# A nanobody against a DUF192 domain

The binder covered a mixed surface on a DUF192 domain-containing protein from the Microgenomates group. A loop bearing aromatic side chains and a lysine ran through the site, flanked by a short helix, strand residues and a second loop. A structure prediction model supplied every structure and outcome described here, and binding was never measured.

Target: MGRETSVVRVGQKVIEVEVARTQQEHERGLSKRMKLPPENGMFFVFTDRGQYSFWMKDMMFPLDFIWIDGDKVVEITQDVPFPETGKNITTVTPAMPIDKVIEVNGGFINSANIHIGDKFEVLN

Starting nanobody: EVQLVESGGGLVQAGGSLRLSCAASGSIGSIYEMGWYRQAPGKQRVVVASIFSDGETYYSNSVKGRFTISRDNAKNTVYLQMNSLKPEDTAVYYCWLMRHGAPDYWGQGTQVTVSS

Folding the sequences together gives this model.
């Protein structure tokens, strides 16, 4: 079965996203994926505003994180490494409360010129 | 919700051993990390050891070779076997649990005191 998808805009950048809403979808995230196409991401949606931890366990490529509260980017985390043989599993937790996060390929935030304060919206 | 209950702390002489337990209950999920942080008086809480639900482990450099983390899947319980204890290991030990895309959960803490 196909996963829920959406289209979002962050600042001036349009991103095609798979949507993760349930605990099971959150737990799996992008783990064990061989790659993520350019301009694609995973959009995590939370019922409550809070600080949610994310890890790179079983990831196969680096990620950028775009942390969103309401309709604005409140924090960014860039170039988070994926584990290699011999394992170092990185965990990221936002310093700011958030209700959404977008995971994209490492380097995406720089190439898309995304900054804290940028507007976020769902385009459908 | 997840609840964590630690036990097994106490007073022990340097060179001795203790075993901490942490039982998890509630909506734990199937993919998670559990483990131990510790906080000595006046210091920040720091990681000690952890174990993922698939069995993968982590140890801080200060405890490698002396501490062993393990789990009992049937009881959703993790254990920290602490051998060759030093006065520097004196701290409140906190169980914690993390899931990807979830809040972190913390126990109330259990005191470990290592006398010289």

Residues are numbered sequentially along each chain, without an antibody numbering scheme. Every mutation was made in the binder, and each mutant was built from and compared with the running best.

## 1. I31E

I31 in CDR1 rested against target E27 and W55. With glutamate there, predicted binding was essentially unchanged, and the starting design stayed. E31 only grazed those residues, while binder R99 traded a hydrogen bond to target Q23 for a salt bridge with E27. Gains and losses may have cancelled.

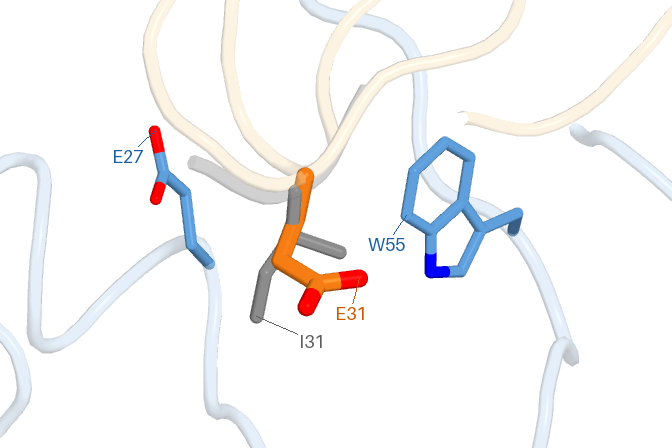
I31E beside target E27 and W55, with the old side chain gray, the new one orange and target residues blue. The close-ups each come from a single predicted structure, whose polar contacts are dashed; the text goes by what most predictions agree on, which may be fewer bonds.

## 2. F52Q

F52 in CDR2 lay against target W55, K57 and I89. The glutamine mutant was disfavored by the calculation and could not be placed reliably. A flexible amide was probably a poor substitute for a ring among these largely nonpolar side chains.

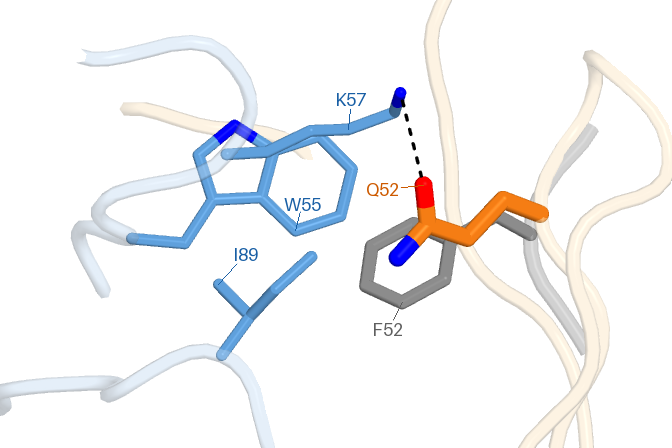
F52Q with target W55, K57 and I89.

## 3. G101N

G101 in CDR3 hydrogen-bonded through its backbone to target H26 and the backbone of target S53. Asparagine reduced predicted binding sharply, leaving the binding mode uncertain. There may have been too little room for its side chain.

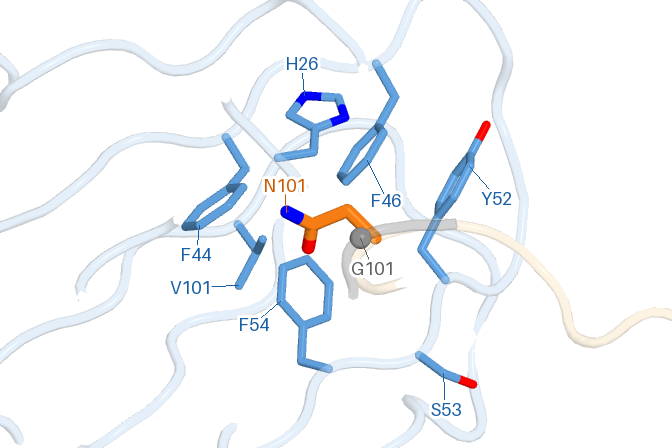
G101N, overlaid on the earlier pose, among target H26, F44, F46, S53 and F54.

## 4. E56S

E56 in CDR2 formed a salt bridge with target K57. Serine was far inferior by the score, and no dependable pose emerged. Short and uncharged, it presumably could not replace the ion pair.

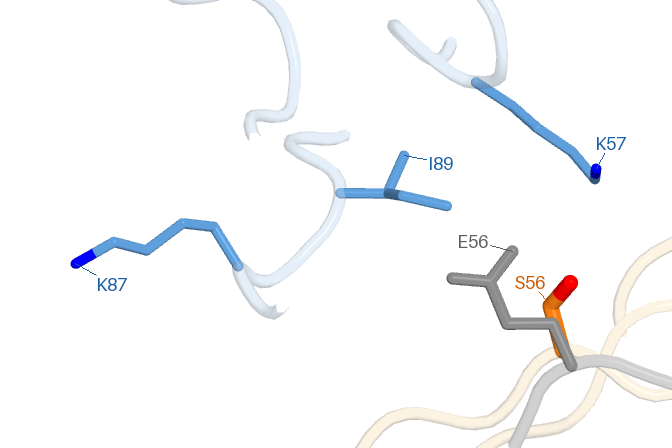
E56S near target K57, K87 and I89.

## 5. G29V

G29 in CDR1 only brushed target Q23 and E27. Predicted binding fell with valine, and the docking was uncertain. Such faint contacts hardly explained the loss; the loop may have needed glycine's backbone freedom.

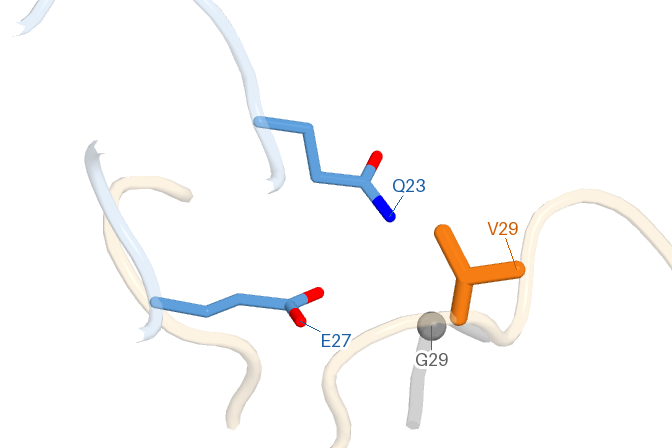
G29V, overlaid on the earlier pose, near target Q23 and E27.

## 6. I28K

I28 in CDR1 likewise made marginal contact with target Q23 and E27. The calculation strongly disfavored lysine and found no reliable arrangement. The contacts offered no explanation, though isoleucine may have supported the loop's shape.

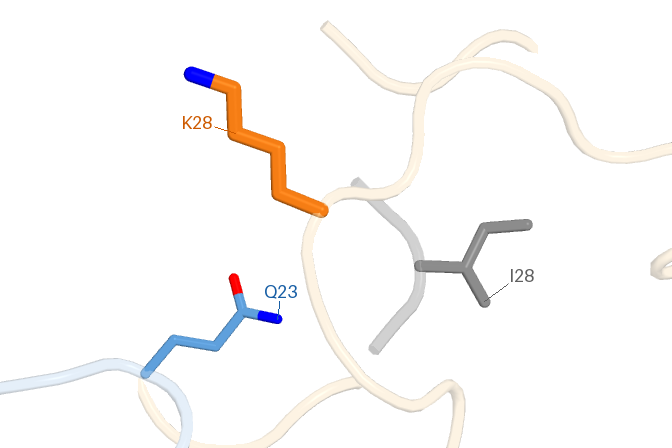
I28K, overlaid on the earlier pose, near target Q23.

## 7. A102N

A102 in CDR3 shared a main-chain hydrogen bond with target S53. The asparagine mutant was inferior by the score, with an unsettled pose. A larger side chain may have disturbed this close approach of the two backbones.

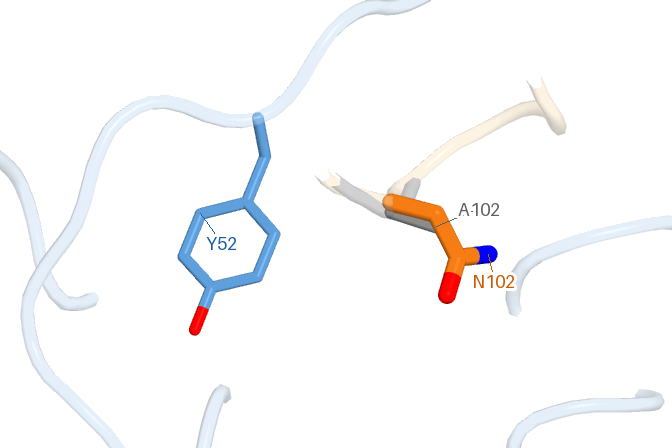
A102N beside target Y52.

## 8. H100N

H100 in CDR3 hydrogen-bonded to the backbones of target H26 and W55 and nestled against E27, F44, F54 and W55. Asparagine improved predicted binding, and this mutant became the running best.

N100 kept both hydrogen bonds but no longer reached F44. Meanwhile, binder S30 and I31 gained backbone hydrogen bonds to target E27, and binder R99 settled against it. The smaller polar side chain may have let CDR1 sit closer to the helix.

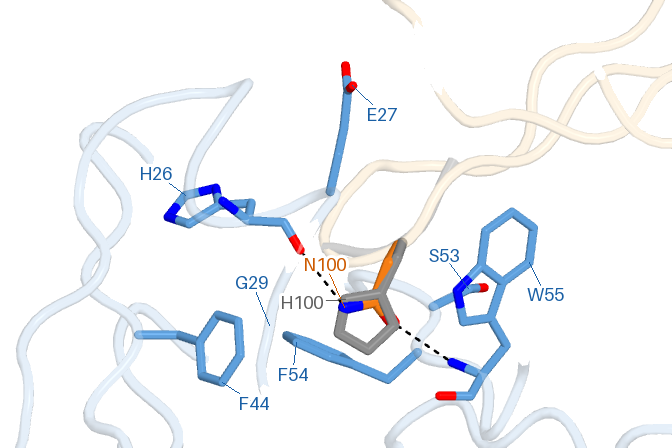
H100N among target H26, E27, F44, F54 and W55.

## 9. G101L

In the new running best, G101 retained its main-chain hydrogen bond with target S53. Leucine was heavily disfavored by the calculation, and its placement was doubtful. With polar and nonpolar replacements both faring badly, bulk seemed the likelier obstacle.

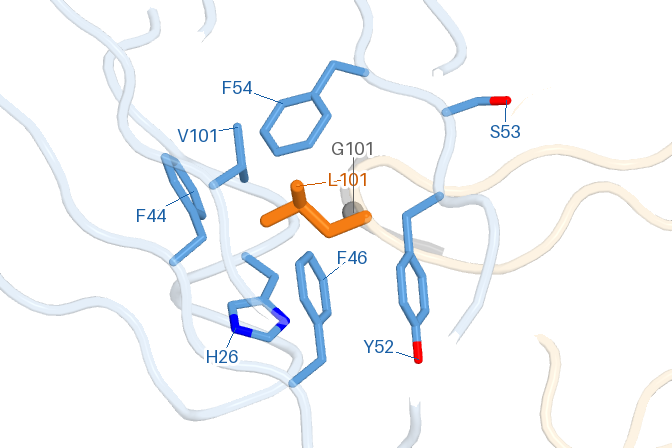
G101L among target H26, F44, F46, S53 and F54.

## 10. E33L, N100H and G101A

E33 in CDR1 skimmed target W55, N100 bonded to the target backbone at H26 and W55, and G101 paired with target S53. The triple mutant, which restored histidine at 100, was superior by the score and became the running best.

A101 kept the backbone bond and set its methyl against target H26, F44, F46 and F54. H100 regained F44 but lost H26 and E27, while L33 still only skimmed W55. Filling a small aromatic hollow was a plausible benefit, but no single mutation could be credited.

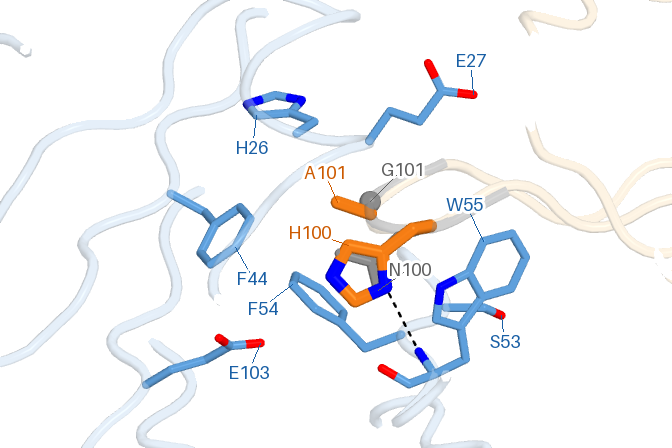
N100H and G101A among target H26, F44, S53, F54 and W55.

## 11. S30V, F52Q and R99L

Binder S30 hydrogen-bonded to target E27, F52 lay against target W55, K57 and I89, and R99 hydrogen-bonded to target Q23. Together, the three mutations greatly reduced predicted binding.

V30 and L99 made only glancing contacts. Q52 hydrogen-bonded to K57 but left W55 and I89, and binder E56 lost its salt bridge. F52Q had been disfavored alone and probably contributed, although the losses could not be apportioned.

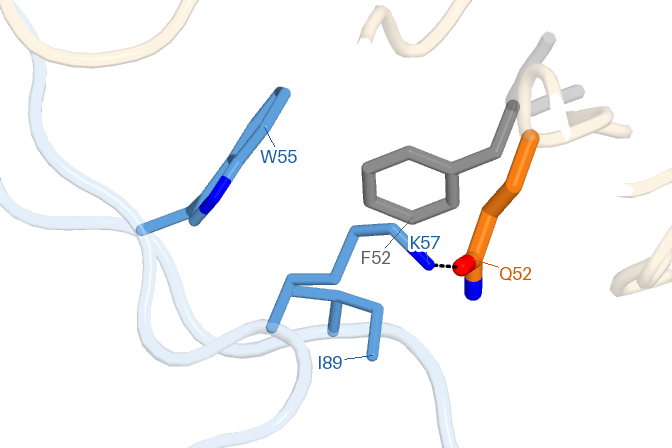
F52Q with target W55, K57 and I89.

## 12. A101Q

A101 occupied the hollow lined by target H26, F44, F46 and F54. Glutamine was markedly inferior by the score and gave no trustworthy pose. Like asparagine and leucine, it probably exceeded the available space.

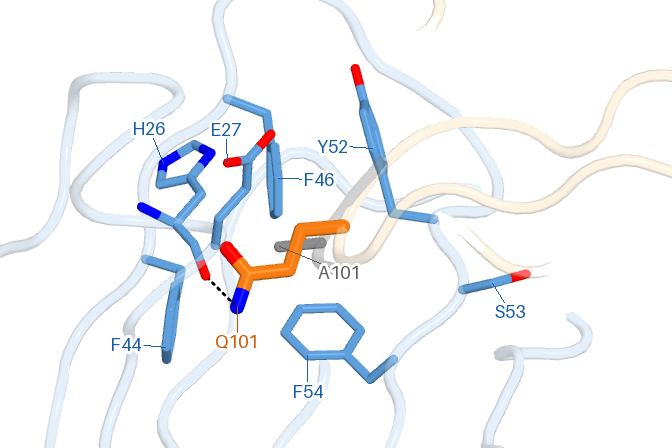
A101Q among target H26, F44, F46 and F54.

## 13. A102I

A102 still paired with the backbone of target S53. Predicted binding dropped steeply with isoleucine. I102 lost the hydrogen bond and merely grazed target Y52 and S53, again suggesting that a larger side chain hindered backbone pairing.

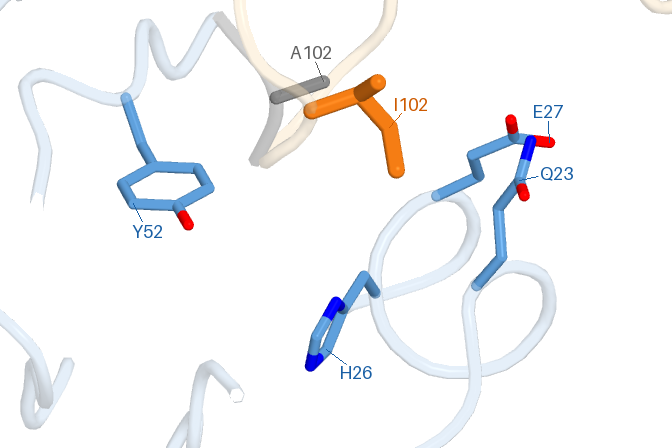
A102I near target Q23, H26, E27 and Y52.

## 14. Y58N

Y58 in CDR2 leaned on target N88. The calculation favored asparagine, making this mutant the running best.

N58 kept that contact and added a hydrogen bond to the backbone of target I89. Binder Y59 gained a backbone hydrogen bond to N88, E56 reached I89, and L33 closed onto target W55, although I31 lost a contact with target K57. The compact amide apparently allowed a closer fit to this loop.

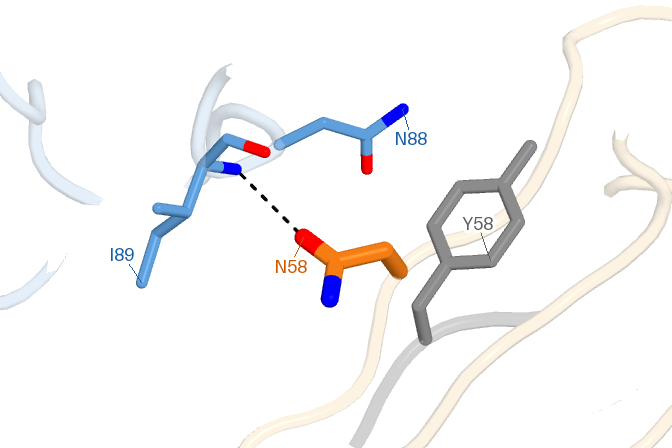
Y58N beside target N88 and I89.

## 15. I31F

I31 now rested against target W55 alone. With phenylalanine, predicted binding improved, and the mutation was carried forward. F31 touched both W55 and K57, its broad ring probably covering the indole and the lysine's aliphatic stem better than isoleucine had.

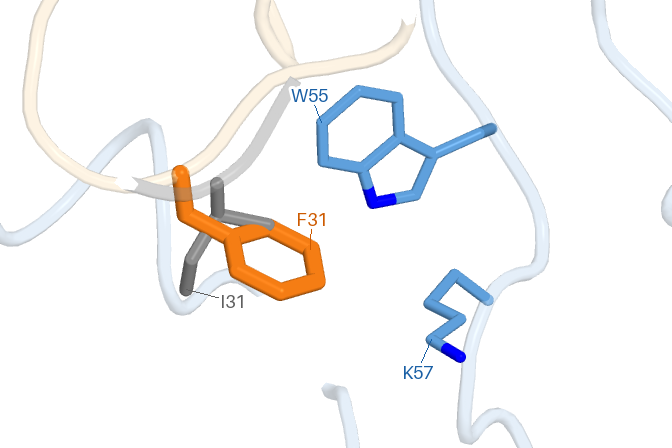
I31F beside target W55 and K57.

## 16. D54E

D54 in CDR2 formed a salt bridge with target K57. Glutamate was inferior by the score and was not retained. The bridge survived, but binder F31 lost its contacts with target W55 and K57. The extra methylene may have shifted the packing around the lysine.

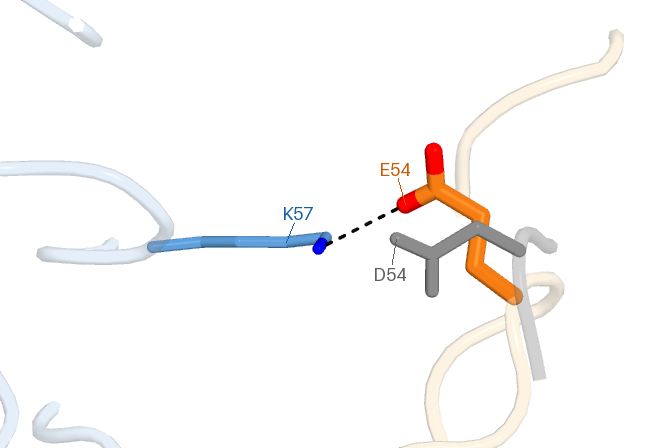
D54E beside target K57.

## What the predictions favor

The best design was the mutant from step 15, which differed from the start by I31F, E33L, Y58N and G101A. It was far superior to the start by the score, and its interface was predicted with confidence.

Final nanobody: EVQLVESGGGLVQAGGSLRLSCAASGSIGSFYLMGWYRQAPGKQRVVVASIFSDGETNYSNSVKGRFTISRDNAKNTVYLQMNSLKPEDTAVYYCWLMRHAAPDYWGQGTQVTVSS

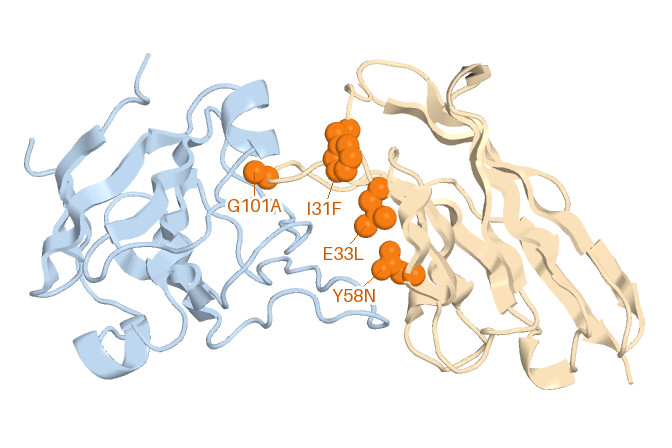
The final complex, with the target pale blue, the binder pale orange and side chains that differ from the start as orange spheres.

The predictions favored nonpolar cover over target W55 and K57, supplied by aromatic binder residues at 31 and 52, with L33 and M98 also against W55. They favored two carboxylates beside K57, aspartate at 54 and glutamate at 56, and a compact amide at 58 facing the target's N88–I89 loop.

In CDR3, histidine or asparagine at 100 could hydrogen-bond to the target backbone. Small residues at 101 and 102 preserved pairing with target S53, and A101 fitted the aromatic hollow.

The changes to avoid, by these calculations, were anything larger than alanine at 101 or 102, removal of the ring at 52 or the charge at 56, and a longer acid at 54. I28 and G29 were also best left alone, despite their faint contact with the target.